Scientist: The target is the bacterial small ribosomal subunit protein bS6.

Its sequence: MNTYELTLLFPDGKDAKEKTRVVKMIEDFVKKHKGSLLKTESWGTKNLAYPIKKQVTAEYEHFVLSLESTDQPELERFLSLDEYLLRYLVVRV

The starting minibinder: SELEEQARAVSKALTPYLLQPDPSKPLPENDPGATAEFELSPFTDDDGNEMVRVDVDWEAEGKKKYLRFDFNLKTHELTLLEERDQ

Folding the sequences together gives this model.
């Protein structure tokens, strides 16, 4: 089990249902792989250094989670394929 | 713990940079992610400031970089010390 920090950037104020879907996918993934979602935190809306998909701001959501190192690449694959998400960062600490 | 709080403060300050590290060379919109690994080394600088040296192995879009920052625990200021491709 390793601890990861996951930060997601979403379009600000566009589709709360899509944001909920992505968050649920993370929760389900962690549970399925016998990990733990240790903390969630909204960092609110922040300016982007440059536009992404014509958005100049993004809503930041931060997660601390526990997963086996062999499971983290599959989570990253699911995030990389998501069409609503603007950016994600996975940090191993 | 103090280390966990320091790590969280560092992560919050670094994340905007790591997701958009070079505005002149934006990451592609169809490959939206990055991964990183942090090594945190607390120290007190010559002026008595409580600092954390942050070594970052960063990867996005098949590119890898090493970055080094000093992070001030009081002001939350990041100072980039080194950036190199790997």
């Amino acid at each position: 089990m390793n601890t990861y920090e996951l930060t997601l950037l979403f379009p600000d104020g566009k589709d709360a249902k899509e944001k909920t879907r992505v968050v649920k996918m993370i929760e389900d993934f962690v549970k399925k792989h016998k990990g733990s979602l240790l903390k969630t935190e909204s960092w609110g809306t922040k300016n982007l250094a440059y536009p992404i998909k014509k958005q100049v701001t993004a809503e930041y959501e931060h997660f601390v989670l526990s997963l086996e190192s062999t499971d983290q690449p599959e989570l990253e694959r699911f995030l990389s394929l998501d069409e609503y998400l603007l950016r994600y960062l996975v940090v191993r600490v | 713990s103090e280390l966990e709080e320091q790590a969280r403060a560092v992560s919050k300050a670094l994340t905007p940079y790591l997701l958009q590290p070079d505005p002149s060379k934006p990451l592609p919109e169809n490959d939206p992610g990055a991964t990183a690994e942090f090594e945190l080394s607390p120290f007190t600088d010559d002026d008595g400031n409580e600092m954390v040296r942050v070594d970052v192995d960063w990867e996005a879009e098949g590119k890898k970089k090493y970055l080094r920052f000093d992070f001030n625990l009081k002001t939350h200021e990041l100072t980039l010390l080194e950036e190199r491709d790997q």

Colleague: All structures and outcomes here are computed predictions, not laboratory measurements.

Scientist: With the starting binder as the reference, what does Arg8Lys/Thr15Tyr/Ala36Glu/Glu37Arg do?

Colleague: This mutant ranks far lower. It cannot be placed reliably on the target, so its contacts are unknown. In the reference, Thr15 in the first helix rests against target Thr7, Trp43 and Leu89, and Glu37 in the first strand forms a salt bridge with target Arg92. A bulky ring or a reversed charge could disrupt these, but no single swap can be blamed.

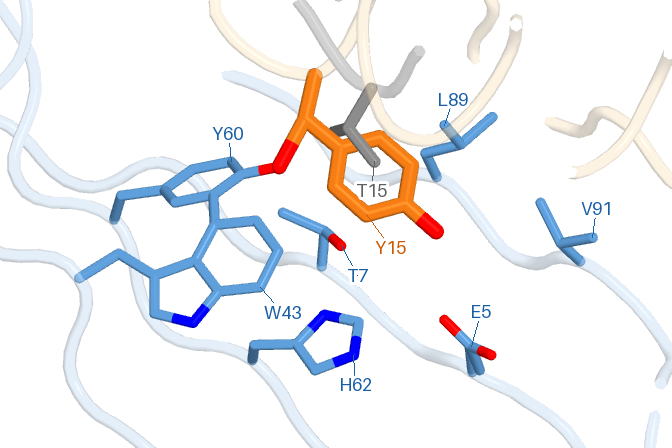
Thr15Tyr is shown with the old side chain in gray, the new one in orange, and target residues including Thr7, Trp43 and Leu89 in blue. Each close-up shows one of several predicted models, with close polar atoms joined by dashes; a bond that most other predictions lack is treated as absent in the text.

Scientist: What about Lys12Arg/Leu18Thr/Leu27Met/Glu37His?

Colleague: Predicted affinity decreases sharply. Binder Arg12 gains a salt bridge to target Glu41, and Thr18 still meets target Leu89. However, Met27 in the loop loses the hydrogen bonds that the leucine's backbone makes to target Tyr50 and Arg87, and His37 only grazes target Arg92. Those losses may outweigh the new charge pair.

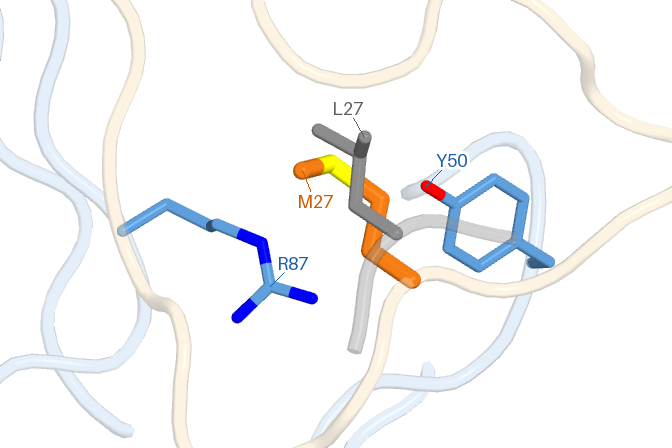
Leu27Met is shown with target Tyr50 and Arg87.

Scientist: And Glu37Asp alone?

Colleague: The ranking is essentially unchanged, so the reference stays. The shorter acid keeps both the packing and the salt bridge with target Arg92, suggesting that either length can do the job.

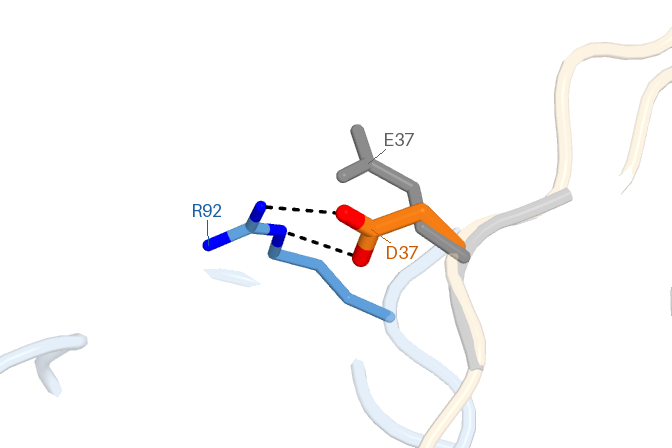
Glu37Asp appears beside target Arg92.

Scientist: Next door on that strand, how does Ala36Trp fare?

Colleague: The modelled interaction gets much weaker. Binder Ala36 pairs its backbone with those of target Val90 and Arg92. Tryptophan adds packing against target Leu89 and Val91 but gives up the Val90 bond, and binder Pro26 and Leu27 lose contact with target Tyr50. Making room for the ring probably shifts the binder.

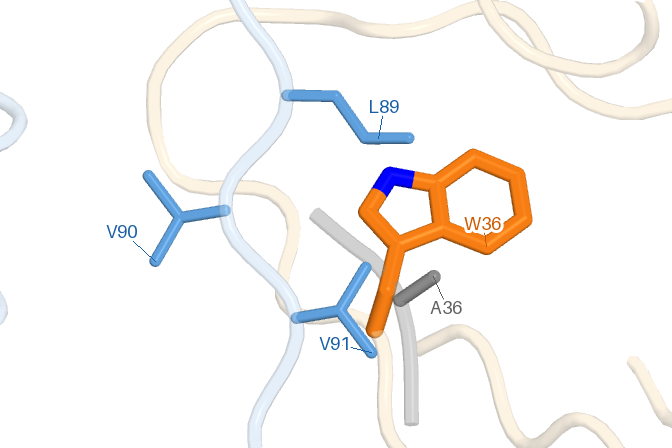
Ala36Trp is drawn with target Leu89, Val90 and Val91.

Scientist: What does Ala34Ile do, on the same strand?

Colleague: Predicted affinity increases, and this mutant becomes the reference. Isoleucine preserves the backbone hydrogen bonds to target Tyr88 and Val90 while adding contact with target Arg87 and Leu89. A branched hydrophobic residue suits a strand, and here it seems to cover surface that alanine cannot reach.

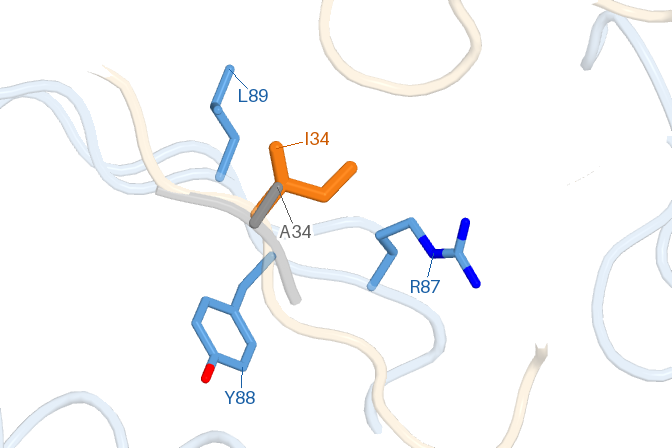
Ala34Ile is shown with target Arg87, Tyr88 and Leu89.

Scientist: How about Glu29Asp in the binder's loop?

Colleague: It ranks about level with the reference and is not kept. Either acid lies against target Ile52 and Lys53 and hydrogen-bonds to the latter's backbone, so the extra length appears dispensable.

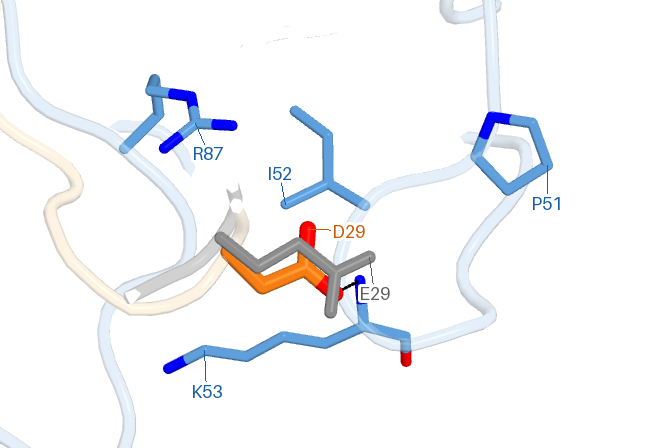
Glu29Asp appears with target Pro51, Ile52, Lys53 and Arg87.

Scientist: And Leu27Val, also in the loop?

Colleague: That swap is computed to be unfavorable. Valine retains the backbone bond to target Tyr50 and the contact with target Arg87, but its neighbors suffer. Binder Gln20 loses contact with target Leu48 and its bond to the Tyr50 backbone, and binder Pro28 loses its bond to Arg87. Leucine may help hold the loop in shape.

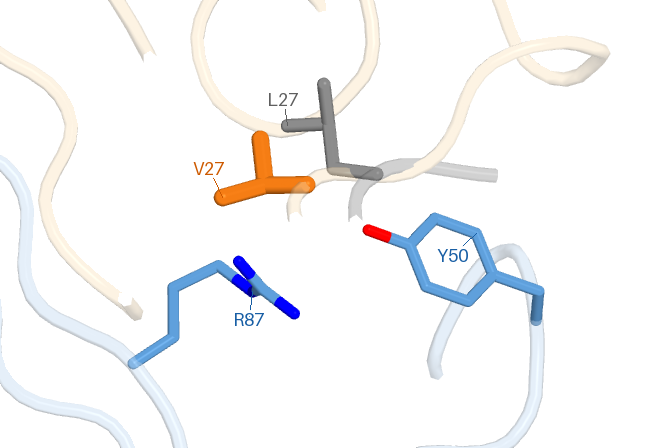
Leu27Val is drawn with target Tyr50 and Arg87.

Scientist: Back in the helix, what happens with Lys12Asn?

Colleague: The modelled interaction gets weaker. Both residues touch target Trp43, so the contacts offer no clear explanation. Lysine's length, or its positive charge near target Glu41, might matter.

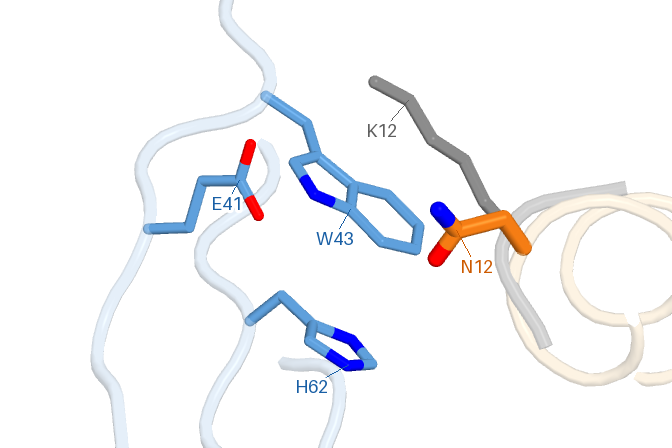
Lys12Asn is shown with target Glu41, Trp43 and His62.

Scientist: And Arg8Ile, one helical turn earlier?

Colleague: Predicted affinity hardly moves, and the reference stands. Isoleucine keeps arginine's contact with target Val64, dropping both a salt bridge to target Glu5 and a like-charge approach to target Lys39. The lost attraction and relieved repulsion may cancel. The bridge from binder Glu37 to target Arg92 also disappears.

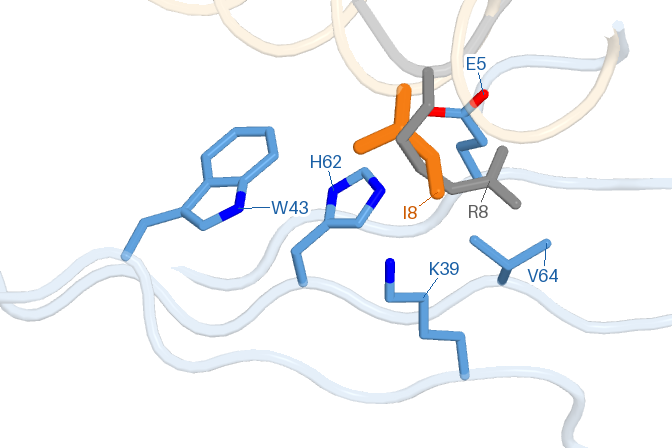
Arg8Ile appears among target residues including Glu5, Lys39 and Val64.

Scientist: What does Glu37Ile do on the strand?

Colleague: It ranks lower. Isoleucine still leans on target Arg92 but cannot form a salt bridge. Since aspartate is tolerated, an acid seems preferred here, although the previous mutant loses that bridge with no net cost, so it may not be the whole explanation.

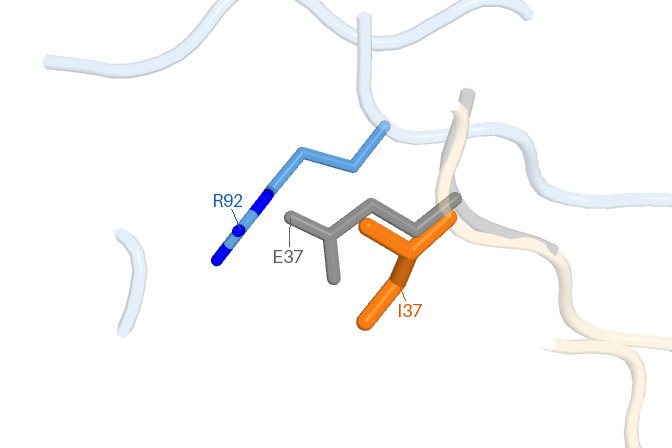
Glu37Ile is drawn beside target Arg92.

Scientist: How does Leu14Val/Gln20Asn/Glu29Asp/Pro32Lys compare?

Colleague: The modelled interaction gets stronger, and all four swaps join Ile34 in the reference. In the loop, Lys32 keeps proline's contacts with target Tyr88, adds packing against target Leu86, and hydrogen-bonds to the backbones of target Ser80 and Asp82, despite nearing the positive target Lys53. Binder Asn20 reproduces glutamine's contacts with target Leu48, Ala49 and Tyr50. Asp29 holds target Lys53 but leaves Ile52, and position 14 has no lasting contact either way. Lysine looks the likeliest contributor, though this mutant does not isolate it.

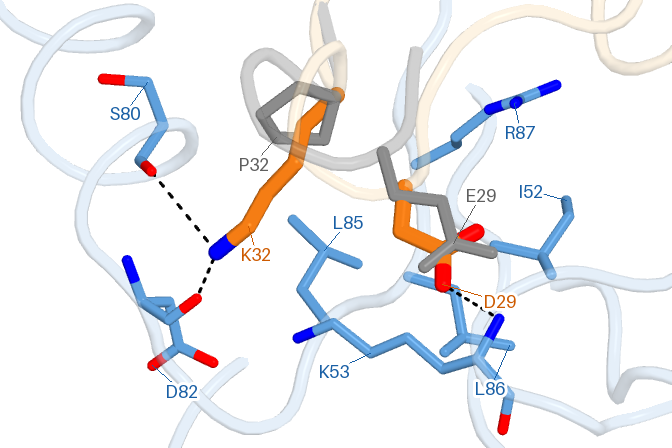
Pro32Lys/Glu29Asp is shown with target residues including Lys53, Ser80, Asp82 and Leu86.

Scientist: What about Lys12Phe/Pro21Tyr/Leu27Asp/Asp29Tyr?

Colleague: Predicted affinity decreases. Binder Phe12 meets target Trp43 and Lys46 but lacks the salt bridge that Lys12 now makes to target Glu41. Tyr21, like proline, only brushes target Tyr50. Binder positions 27 and 29 disengage from the target, and Asn20 and Pro26 lose Tyr50, so a loosened loop may share the blame.

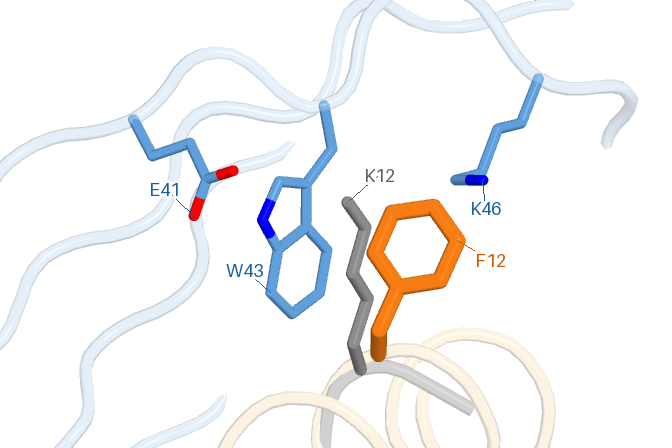
Lys12Phe appears with target Glu41, Trp43 and Lys46.

Scientist: And Thr35Tyr, in the binder's strand?

Colleague: The mutant ranks lower. Threonine only skims target Glu76, Leu89 and Val90, whereas tyrosine settles against Val90. That added contact does not account for the decline.

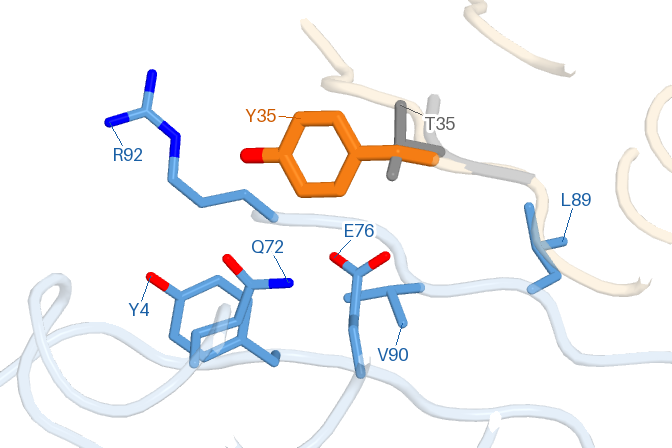
Thr35Tyr is drawn among target residues including Glu76, Leu89 and Val90.

Scientist: What happens with Lys32Thr?

Colleague: It is computed to be unfavorable. Threonine keeps the backbone pairing with target Tyr88 but loses the bonds to target Ser80 and Asp82 and the packing against Leu86 and Tyr88. This supports a role for lysine's long chain and terminal amine, which can reach backbone carbonyls that threonine cannot.

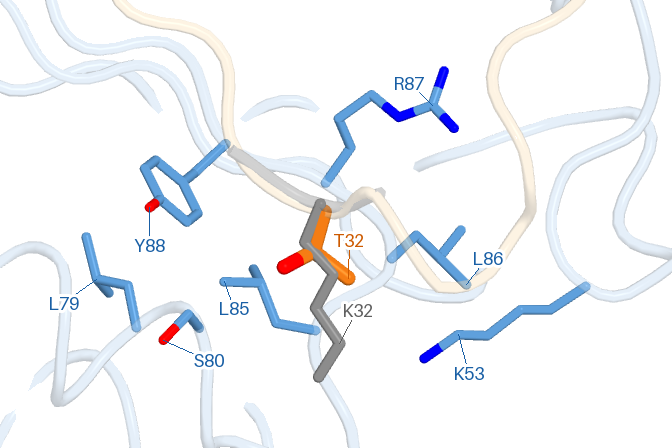
Lys32Thr is shown with target residues including Ser80, Leu86 and Tyr88.

Scientist: How does Ser11Tyr/Ala36Val/Glu37Asp/Phe38Leu do?

Colleague: It ranks far below the reference. Binder Tyr11 trades a hydrogen bond to target Glu5 for simple packing. On the strand, Val36 adds contact with target Leu89 and Val91, Asp37 bridges to target Arg92, which Glu37 now scarcely reaches, and Leu38 keeps phenylalanine's contact with Val91. Yet binder Pro26 and Leu27 lose target Tyr50. That echoes Ala36Trp, although any of the swaps could contribute.

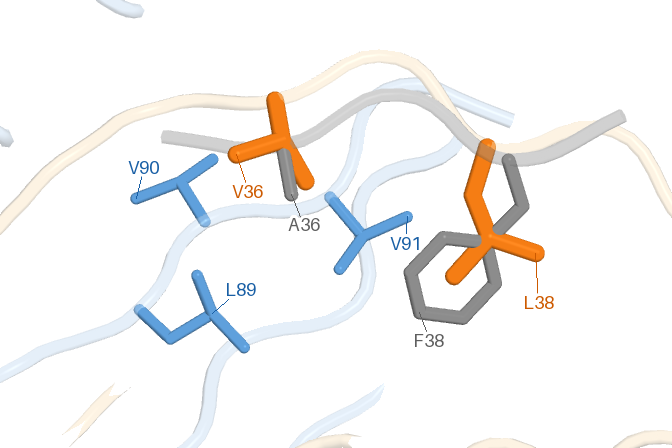
Ala36Val/Phe38Leu appears with target Leu89, Val90 and Val91.

Scientist: And Ala36Leu by itself?

Colleague: Predicted affinity decreases steeply. Leucine keeps the backbone bond to target Val90, adds another to target Arg92 and touches target Leu89. In the loop, however, binder Leu27 loses its bond to target Arg87, and Asp29 lets go of target Lys53. Extra bulk at position 36 seems to come at the loop's expense.

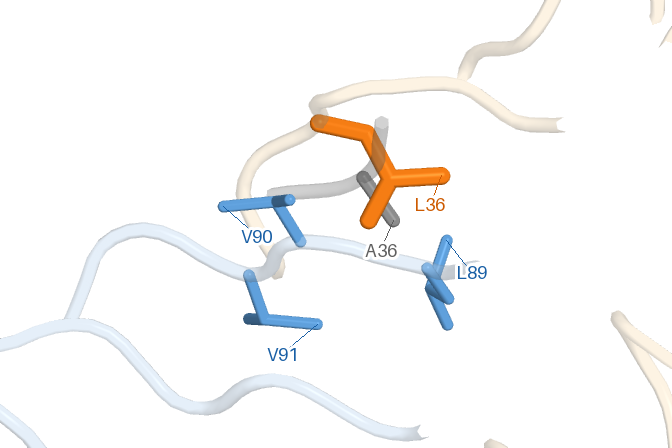
Ala36Leu is drawn with target Leu89, Val90 and Val91.

Scientist: What of Leu18Tyr/Leu19Val/Gly33Ile/Thr35Lys?

Colleague: The combination is computed to be highly unfavorable, and it yields no trustworthy arrangement of the complex. In the reference helix, Leu18 touches target Leu89, while Leu19 nestles among target Thr7, Leu9, Tyr60, Arg87, Tyr88 and Leu89. Binder Gly33 and Thr35 make only glancing contact. Shortening Leu19 could leave that patch underfilled, but the three larger side chains might also interfere.

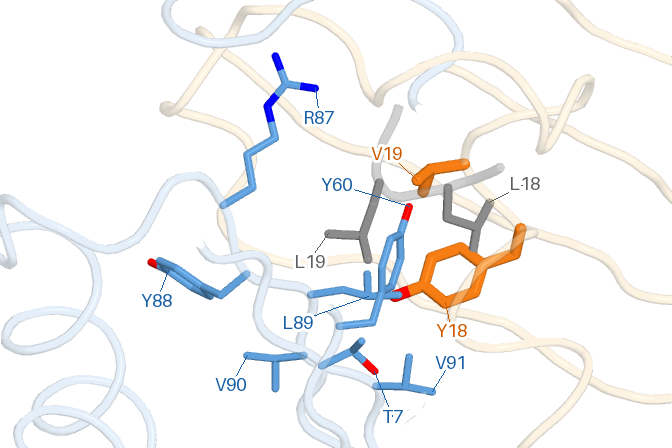
Leu19Val/Leu18Tyr is overlaid on the reference pose, with target residues including Thr7, Tyr60 and Leu89.

Scientist: And Lys12Leu/Pro23Val/Leu27Lys/Phe38Leu?

Colleague: The modelled interaction gets weaker. Binder Leu12 keeps target Trp43 but forfeits the salt bridge to target Glu41. Val23 loses proline's contact with target Tyr50, and Lys27 touches that ring but lacks the backbone bonds to it and to target Arg87. Leu38 still meets target Val91. The lost polar contacts are plausible causes, though their shares cannot be separated.

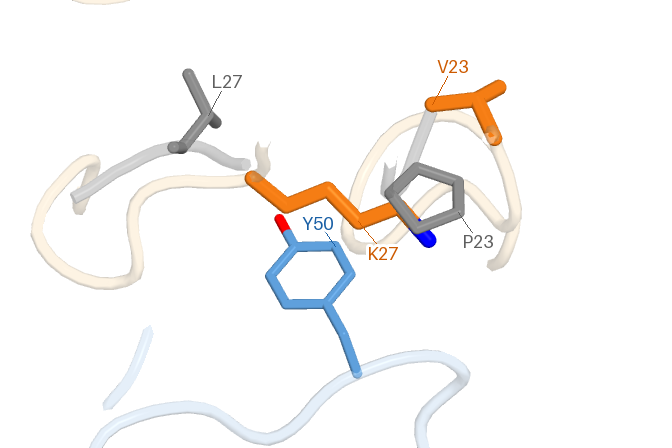
Leu27Lys/Pro23Val is shown with target Tyr50, with the reference binder overlaid on the mutant's pose.

Scientist: What does Ser11Arg do in the helix?

Colleague: It ranks higher and becomes the reference. Serine's hydrogen bond to target Glu5 gives way to a salt bridge, and the longer side chain lies against Glu5 and target Val93. Binder Arg8 gains a bridge to Glu5 too. Reach combined with positive charge probably suits this acidic spot.

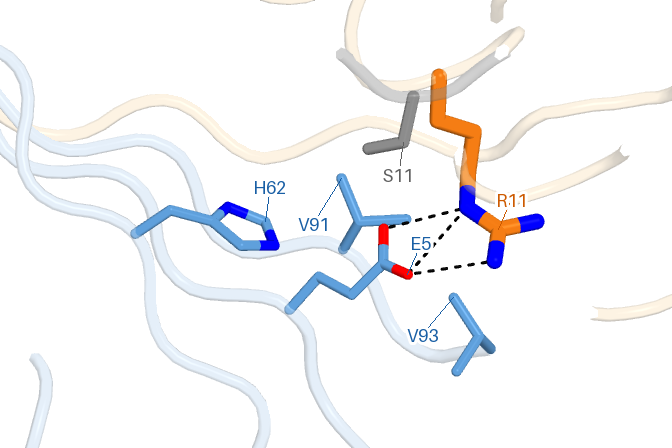
Ser11Arg appears with target Glu5, His62, Val91 and Val93.

Scientist: Which design is best overall?

Colleague: The one carrying Ser11Arg/Leu14Val/Gln20Asn/Glu29Asp/Pro32Lys/Ala34Ile. It ranks far higher than the starting binder, and its interface is predicted with confidence.

Its sequence: SELEEQARAVRKAVTPYLLNPDPSKPLPDNDKGITAEFELSPFTDDDGNEMVRVDVDWEAEGKKKYLRFDFNLKTHELTLLEERDQ

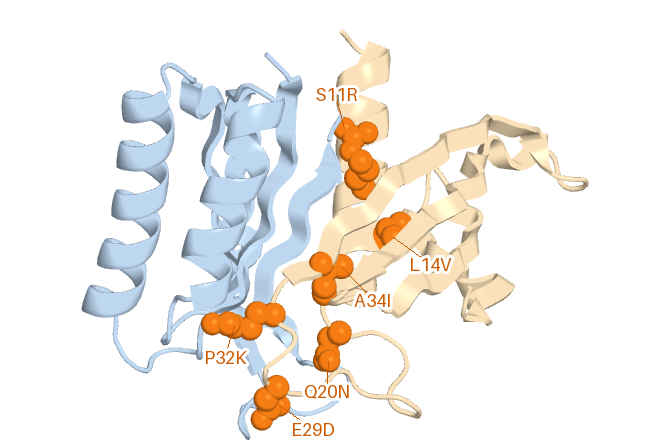
The whole final complex is shown with the target in pale blue, the binder in pale orange, and side chains that differ from the start as orange spheres.

Scientist: So what does this target want from a binder?

Colleague: The predictions favor a helix, a loop and a strand that all stay engaged together. On the binder's helix, they favor long positive side chains at positions 11 and 12, facing target Glu5 and Glu41, while position 8 tolerates isoleucine. Binder Thr15, Leu18 and Leu19 cover the surface around target Leu89 and seem worth keeping, though none is changed alone.

In the binder's loop, they favor Leu27, whose backbone bonds to target Tyr50 and Arg87, and Lys32, which reaches the target backbone at Ser80 and Asp82. Either amide at position 20 and either acid at 29 can hydrogen-bond to the target's loop.

On the binder's strand, they favor backbone pairing with target Tyr88 and Val90, a branched hydrophobic isoleucine at 34, a small alanine at 36 and probably an acid at 37, with Phe38 resting on target Val91. They argue against bulk at 36, tyrosine at 35, short polar replacements for the lysines at 12 and 32, and swaps that gain local packing while pulling the loop off the target.